Target, a bacterial DUF4440 domain-containing protein: MAAHRPEECDLHIFDAIKTKDLEAAVALYETNATFFLESGEVATGQAAIREALRGWMALEDPQFTTPLQVFFNADQDLAILRGSWTAIAKGPDGAPTKIAGKNIEVVRRQPDGTWRFVIDHPRGAD

Starting design, an 85-residue minibinder: SDDPNLTEPERKRRNRKDPENQRIRAILEIIAKILDILMNIVHEILEILEEIGGPIAEELIEIAYKINSVLQDAYTAVLRALDEL

Modelled complex:
């Protein structure tokens, strides 16, 4: 599902996680986007981002717990997104563990008027 | 209402001008605004409960997370409906 506003990129990524639709999640990124891994390393490009997203697809009940903030540049073709989120991860014994973070992303308006991630740091505002 | 020579994007542009589709779109946009307001209210409630703390507040926080999850799902469903219209 395409994002028609910057903040919809964040809503649609969580919807893709809920529906376990990896390719819908990948489609929200530009082909040369960057993604910050939990390790602190950076994944660049669609193939690396797809592999990073596989781990995120296992999360349950991902939700934003503060209003998503949107900060546009002057030309309104770039935006910074900022929010707070929670999800449920499986622990080592399969027991549910609540995790949380504060995200920062950069999204860009595409030629067709939709928006895609350029930079995604799920814990960038922690 | 449909021209058989239209592509899907062209057909959607024509359908956006159809009065019935304009009414349905307006209703969906109102519902989206209501859901956004409700989620913002739940987020403010969560902030207050987290500051209060204690076992009663923790139980209310868990209820608020469940409500927020339902509201977020409903909001995404409305966005999906608008995209299909």
């Amino acid at each position: 599902m395409a994002a028609h506003r910057p903040e919809e990129c964040d809503l649609h990524i969580f919807d893709a996680i809920k529906t376990k639709d990896l390719e819908a999640a990948v489609a929200l990124y530009e082909t040369n986007a960057t993604f910050f891994l939990e390790s602190g390393e950076v994944a660049t490009g669609q193939a690396a981002i797809r592999e990073a997203l596989r781990g995120w697809m296992a999360l349950e009940d991902p939700q934003f717990t503060t209003p998503l903030q949107v900060f546009f540049n002057a030309d309104q073709d770039l935006a910074i997104l900022r929010g707070s989120w929670t999800a449920i991860a499986k622990g080592p014994d399969g027991a549910p563990t609540k995790i949380a973070g504060k995200n920062i992303e950069v999204v860009r308006r595409q030629p067709d008027g939709t928006w895609r991630f350029v930079i995604d740091h799920p814990r960038g505002a922690d | 209402s449909d021209d058989p020579n239209l592509t899907e994007p062209e057909r959607k542009r024509r359908n956006r001008k159809d009065p019935e589709n304009q009414r349905i779109r307006a209703i969906l946009e109102i519902i989206a605004k209501i859901l956004d307001i409700l989620m913002n209210i739940v987020h403010e409630i969560l902030e207050i409960l987290e500051e209060i703390g204690g076992p009663i507040a923790e139980e209310l926080i868990e209820i608020a997370y469940k409500i927020n999850s339902v509201l977020q799902d409903a909001y995404t469903a409305v966005l999906r409906a608008l995209d299909e219209l």

The site combines a target loop, running from Asp61 to Pro67, with a helical face carrying Glu8, Leu11, His12, Asp15 and Lys18. The target's N-terminus and its strand residues Thr86 and Lys98 lie at the edges. The binder lays helix 3 across this surface, while helix 2 meets the loop. All structures and effects on binding are computational judgements of a modelled interface, not measurements. Each trial is compared with the parent, the best design so far.

Trial 1 combines L46F, D73E and R80K, and is predicted to be very damaging. In the parent, binder Leu46 rests on target Thr65, while binder Asp73 and Arg80 form salt bridges with target Lys18 and Asp15. Both charges survive, but their reach and geometry change, which may matter. The variant cannot be placed reliably on the target, and no single mutation can be blamed.

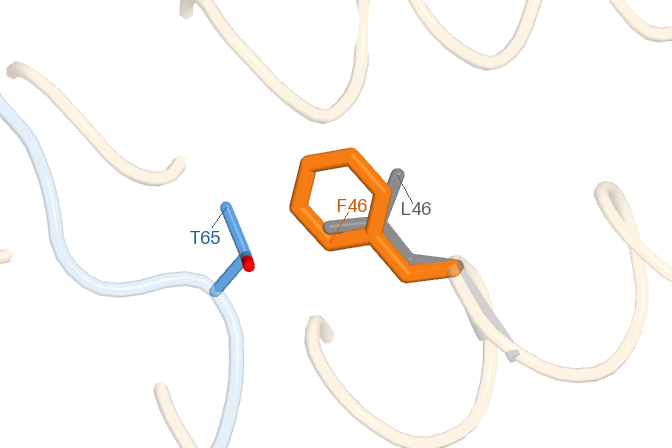
L46F beside target Thr65, overlaid on the parent's pose, with the old side chain gray, the new one orange and the target blue. Dashes in these pictures mark polar contacts in a single prediction; the description keeps to bonds found in a majority of the models.

Trial 2, with E62F, S69T and L79F, is expected to give a much weaker binder. Binder Glu62 only grazes target Lys98, Ser69 hydrogen-bonds to target Asp61, and Leu79 sits against target Glu8 and His12. Every replacement adds bulk, so crowding is plausible, but there is no dependable complex to show it.

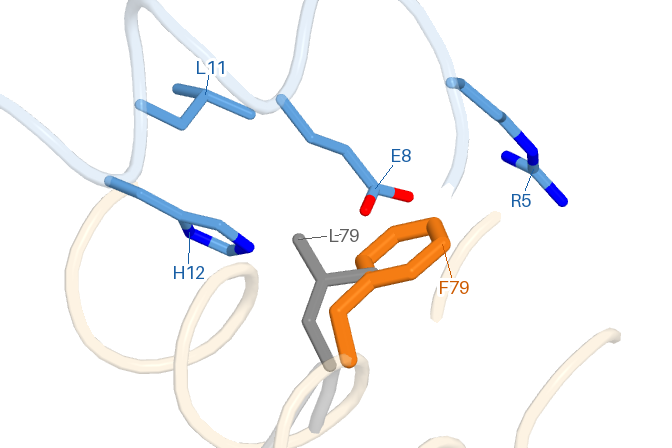
L79F on the parent's pose, near target Arg5, Glu8, Leu11 and His12.

In trial 3, N40P and S69D are expected to hurt badly. Binder Asn40 hardly reaches target Pro67, but proline could disturb helix 2 at this point. Aspartate at binder position 69 would put a negative charge beside target Asp61, the serine's former partner. Both explanations are inferences, as the variant's placement is uncertain.

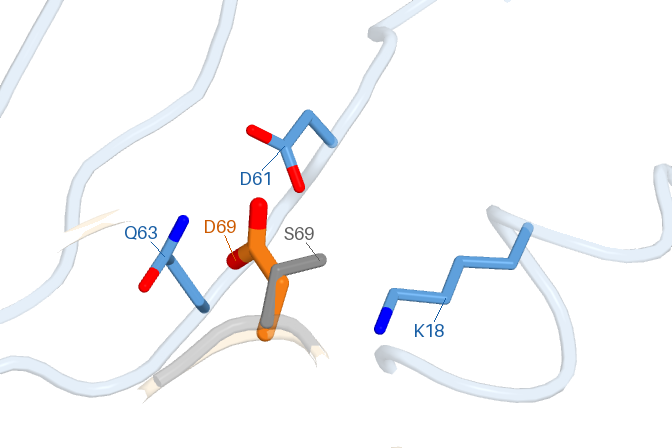
S69D on the parent's pose, with target Lys18, Asp61 and Gln63.

Trial 4 pairs N40G with Q72A and is predicted to be severely damaging. Binder Gln72 lies against target Leu11 and Gln63 and hydrogen-bonds to the backbone of target Pro62 and Phe64. Alanine has no side chain amide to make those bonds, and glycine may loosen helix 2. Either could explain why no convincing complex emerges.

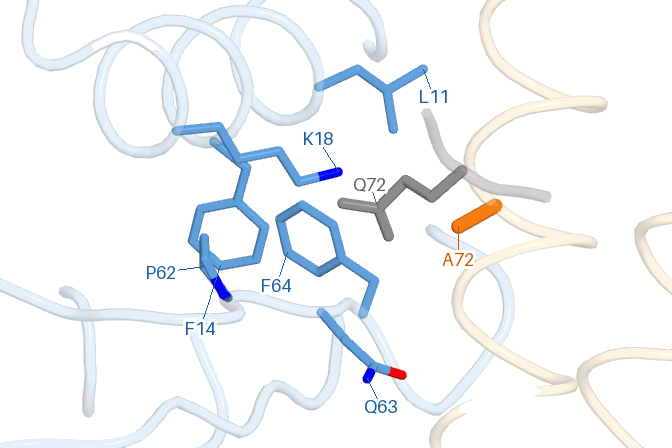
Q72A among target Leu11, Pro62, Gln63 and Phe64.

Trial 5 introduces N68Y and Q72E, and a far weaker binder is expected. Binder Asn68 hydrogen-bonds to target Gln63 and the Phe64 backbone, so it works on the same stretch of loop as binder Gln72. Tyrosine is much larger than asparagine, and glutamate cannot donate a hydrogen bond to a backbone carbonyl as glutamine can. The new contacts are unresolved.

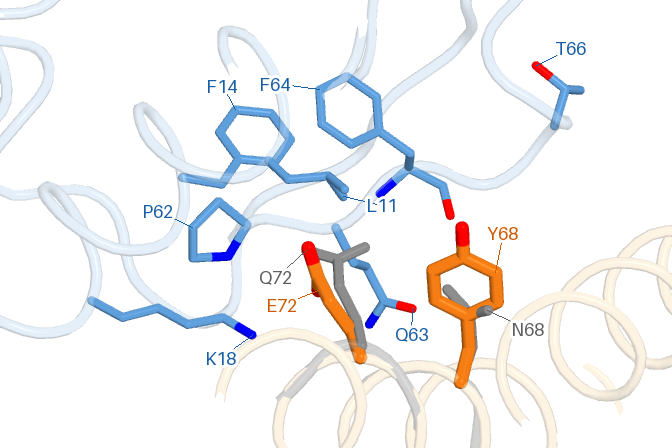
Q72E and N68Y on the parent's pose, near target Pro62, Gln63, Phe64 and Thr66.

H43F and N68W, in trial 6, are predicted to be highly damaging. Binder His43 bonds to the backbone of target Phe64 and leans on target Thr65, Thr66 and Pro67. Tryptophan at binder position 68 replaces a small, hydrogen-bonded amide and may not fit against the loop. Without a trustworthy structure, this trial cannot separate the two effects.

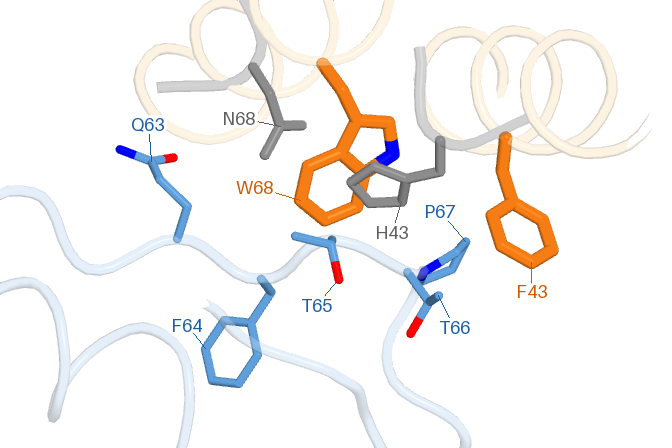
H43F and N68W along target residues Gln63 to Pro67.

Trial 7 makes E62L and Q72N, which are expected to hurt greatly. Leucine removes a charge near target Lys98. Asparagine keeps the amide of binder Gln72 but is one carbon shorter, so it may fall short of the target backbone. The variant has no settled placement in which to check this.

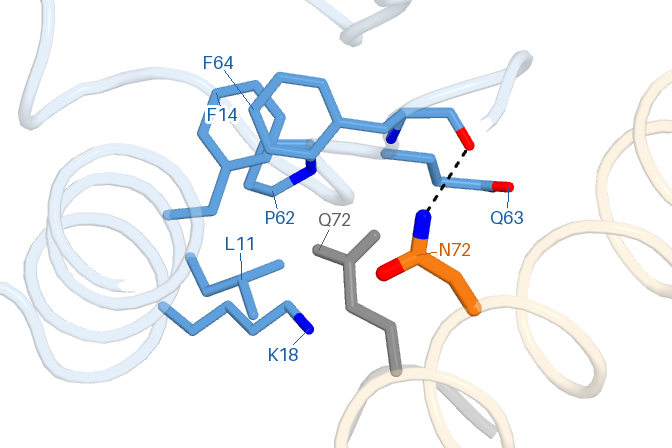
Q72N near target Leu11, Pro62, Gln63 and Phe64.

Trial 8 is Y65N alone, and it is predicted to be very damaging. The ring of binder Tyr65 covers target Thr65, Thr86 and Lys98. Its side chain also hydrogen-bonds to that lysine, and its backbone to target Gln63. Asparagine could in principle keep the backbone bond, so the loss of a credible complex suggests that the large side chain matters.

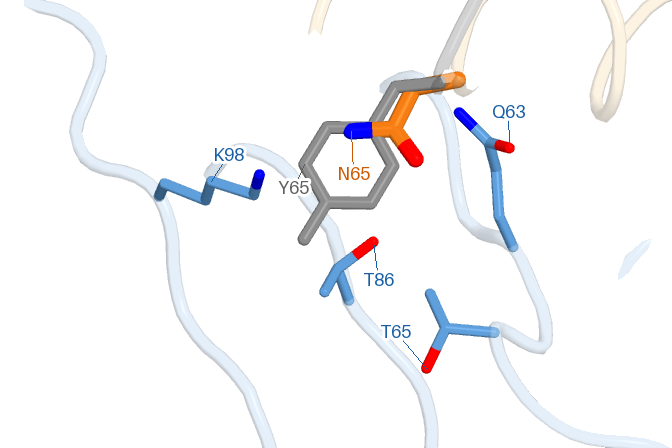
Y65N with target Gln63, Thr65, Thr86 and Lys98.

With Y65F, N68G and Q72E, trial 9 is expected to yield a much weaker binder. Phenylalanine keeps the ring but lacks the hydroxyl that can bond to target Lys98. The other mutations remove the amides facing the target loop, and glycine may also destabilize helix 3. The binding mode is unclear, as is each mutation's share.

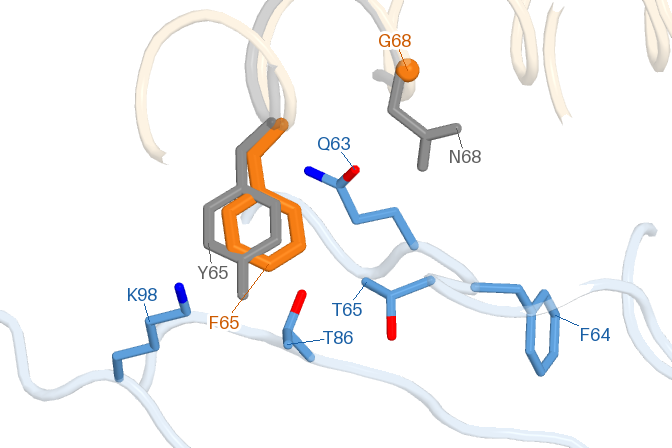
Y65F and N68G on the parent's pose, with target Gln63, Phe64, Thr65, Thr86 and Lys98.

Trial 10 takes H43F by itself, and it is predicted to be advantageous. Binder Phe43 gives up the hydrogen bond to target Phe64 but stays against target Thr65, Thr66 and Pro67. A nonpolar ring probably suits the threonine methyl groups and the proline. Elsewhere, binder Gln72 gains packing against target Phe64, and binder Asp73 loses packing against target Lys18 while keeping the salt bridge. The result points to N68W as the likely problem in trial 6. H43F is carried forward in the new parent.

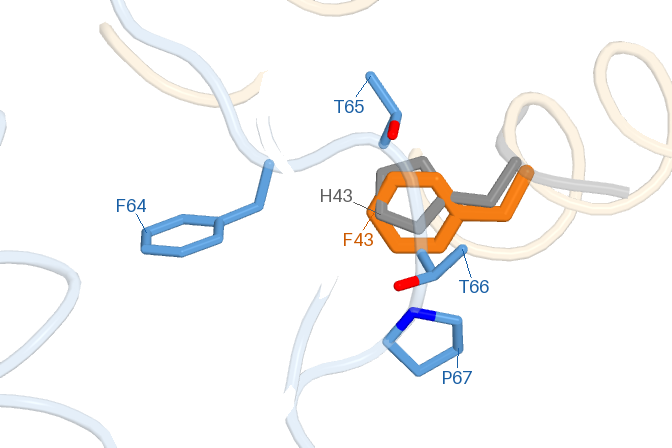
H43F against target Phe64, Thr65, Thr66 and Pro67.

In trial 11, R80L is expected to hurt severely. Binder Arg80 lies against target Met1 and pairs with target Asp15. Leucine offers nonpolar surface but neither the charge nor the length, and the variant finds no reliable position. The salt bridge therefore seems important.

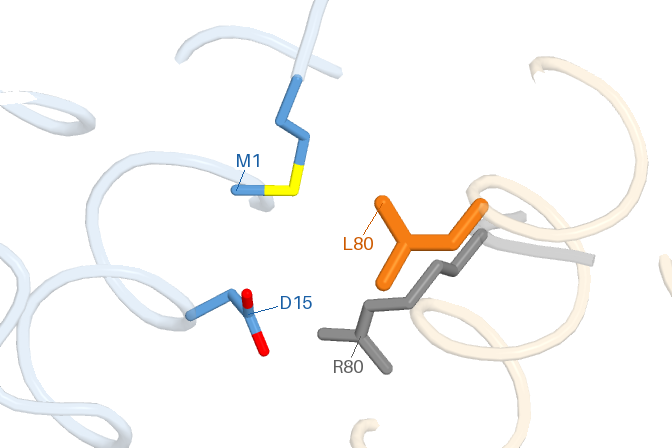
R80L with target Met1 and Asp15.

Trial 12 combines E62Q and Q72A and is predicted to be strongly damaging. In this parent, binder Glu62 forms a salt bridge with target Lys98, which neutral glutamine cannot retain. Alanine again removes the bond from binder Gln72 to the target Phe64 backbone. Either loss may contribute, though the resulting complex is too uncertain to read.

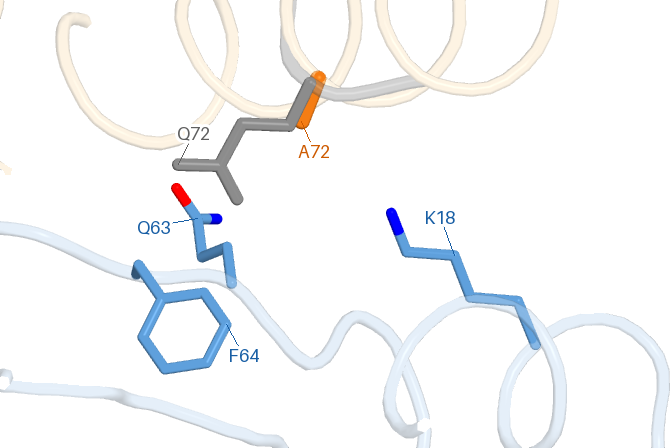
Q72A on the parent's pose, near target Lys18, Gln63 and Phe64.

Y65Q, Q72F and R80K make up trial 13, expected to be a far weaker binder. The mutations remove the ring over target Thr86 and Lys98, replace the amide at target Phe64 with a bulky hydrophobic group, and shorten the partner of target Asp15. No clear arrangement is predicted, and any of them could be responsible.

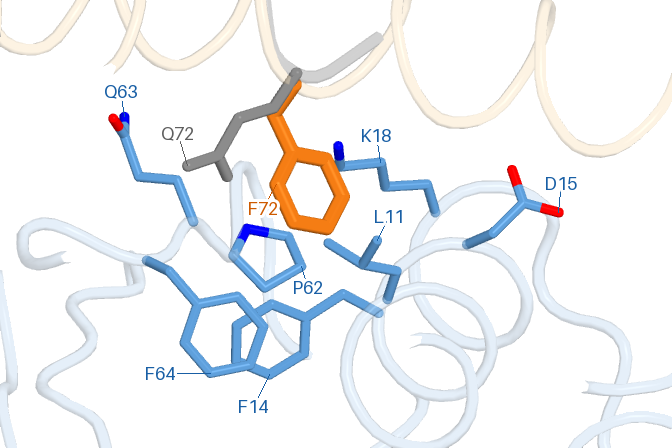
Q72F on the parent's pose, among target Leu11, Phe14, Lys18, Gln63 and Phe64.

Trial 14 brings N68L, D73E and D83W, together predicted to be very damaging. Leucine cannot reproduce the hydrogen bonds of binder Asn68, and glutamate lengthens the side chain paired with target Lys18. Tryptophan replaces the aspartate that bonds to target His4. Polar contacts may suffer along much of helix 3, although the variant's own contacts cannot be assigned.

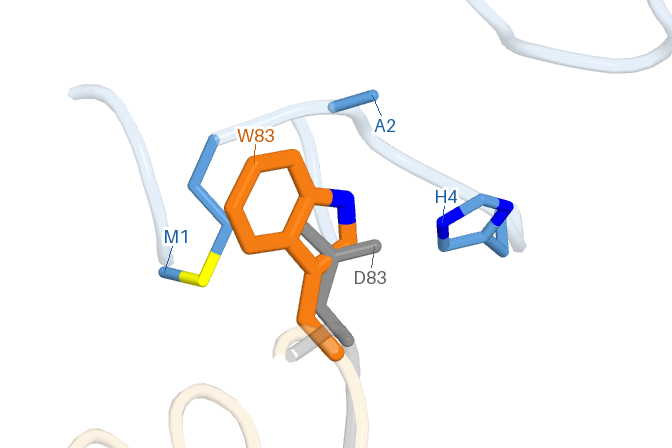
D83W on the parent's pose, beside target Met1, Ala2 and His4.

In trial 15, L46F and E47P are expected to help. Binder Leu46 only brushes target Thr65 in the parent, whereas Phe46 packs against it, presumably because the ring reaches further. Binder position 47 makes no lasting target contact before or after. Proline usually strains a helix, and the contacts do not explain its role here, so the credit belongs to the pair. The result also suggests that L46F was not the main trouble in trial 1. Both mutations join the parent.

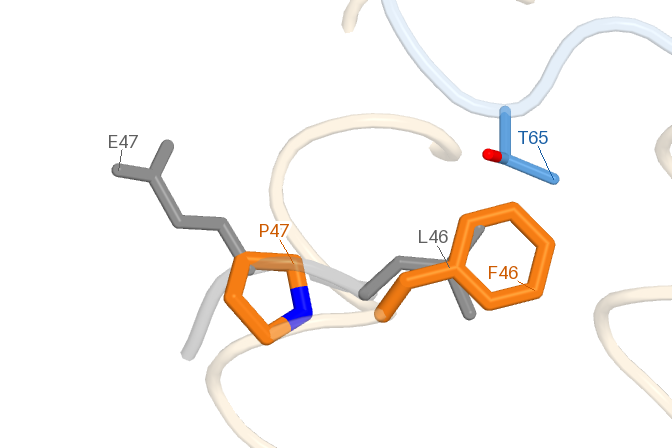
L46F and E47P with target Thr65.

Trial 16, with E8D and D36E, is predicted to be tolerated, with essentially no change. Binder Glu8 in helix 1 and Asp36 in helix 2 have no persistent contact with the target, and neither do their replacements. Both swaps also preserve charge. The parent stays as it is.

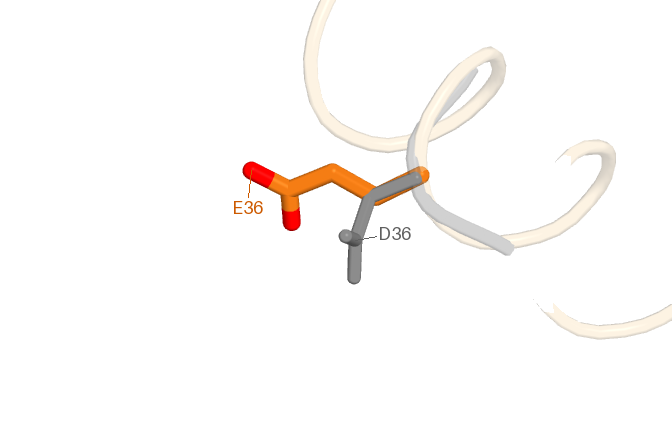
D36E, with no target residue close enough to be drawn.

Trial 17 introduces Y65E, T76L and E84A, and is expected to give a weaker binder. Binder Glu65 keeps the backbone bond to target Gln63, packs against it and forms a salt bridge with target Lys98. However, the tyrosine's packing on target Thr86 and Lys98 disappears, as does the bridge from binder Glu62 to that lysine. Binder Leu76 touches target Leu11 as well as Asp15, while position 84 stays out of contact. Binder Gln72 and Leu79 lose their packing on target Phe64 and His12, respectively. The new contacts apparently do not repay these losses, and the mutations are dropped.

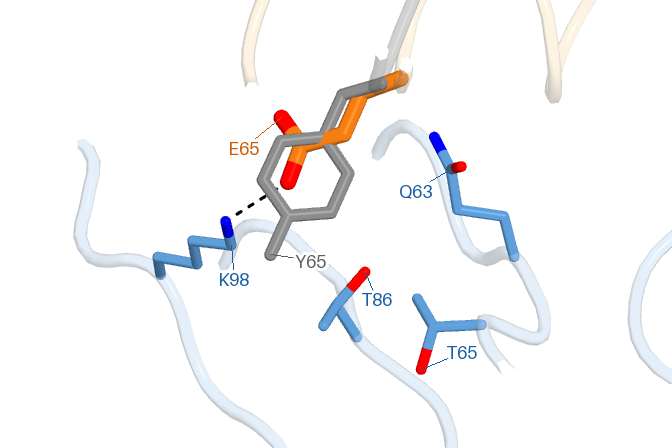
Y65E with target Gln63, Thr65, Thr86 and Lys98.

Trial 18 combines D18N, D36E and T76V, and is predicted to be advantageous. Binder Glu36 now forms a salt bridge with target Arg5. Binder Val76 rests on target Asp15 as threonine did, with a similar shape but no hydroxyl, and binder loop position 18 makes no regular contact either way. The bridge is an appealing explanation, but D36E formed none in trial 16, so the gain cannot be assigned to it alone. All three mutations are kept.

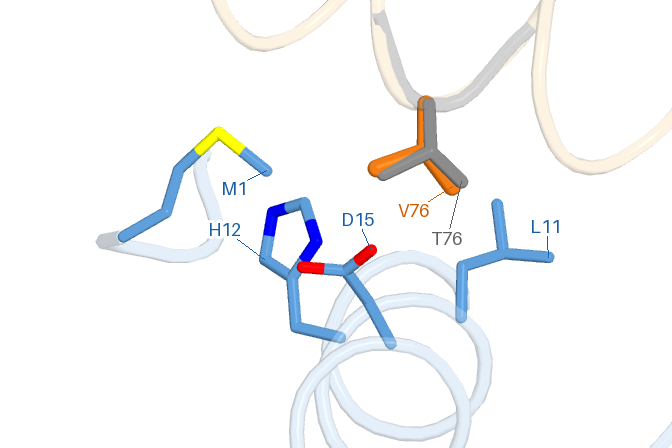
T76V near target Met1, Leu11, His12 and Asp15.

The best design carries D18N, D36E, H43F, L46F, E47P and T76V. Its interface is confidently modelled, and it is expected to be a much stronger binder than the starting design.

Final sequence: SDDPNLTEPERKRRNRKNPENQRIRAILEIIAKILEILMNIVFEIFPILEEIGGPIAEELIEIAYKINSVLQDAYVAVLRALDEL

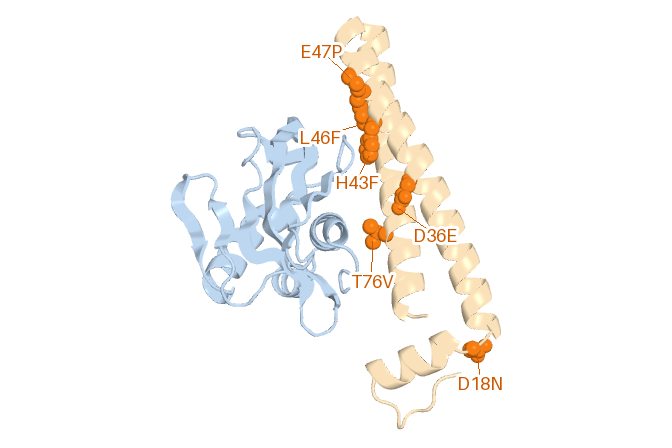
The final complex, with the target pale blue, the binder pale orange and the side chains that differ from the start as orange spheres.

The predictions favor a binder that preserves the polar pattern of helix 3. At its centre, the amides of Asn68 and Gln72 bond to the target loop around Phe64, and the ring of binder Tyr65 covers target Thr86 and Lys98. Binder Arg80 pairs with target Asp15. Single mutations support Tyr65 and Arg80 directly, while the case for the amides rests on repeated combinations. On less direct evidence, the predictions also favor keeping binder Glu62 and Asp73 opposite the target's lysines, Ser69 by target Asp61, Leu79 against the target helix and Asp83 by target His4.

Helix 2 offers more room for change. The predictions favor phenylalanine at binder position 43, over target Thr65 to Pro67. As parts of combinations, they also favor Phe46 beside it, Glu36 near target Arg5, and a compact valine at position 76 in helix 3. The changes to avoid are removing the ring at binder position 65, losing the arginine at 80, and resizing or charging the amides at 68 and 72. Even swaps that keep the charge at 73 and 80 appear only in variants predicted to bind much more weakly.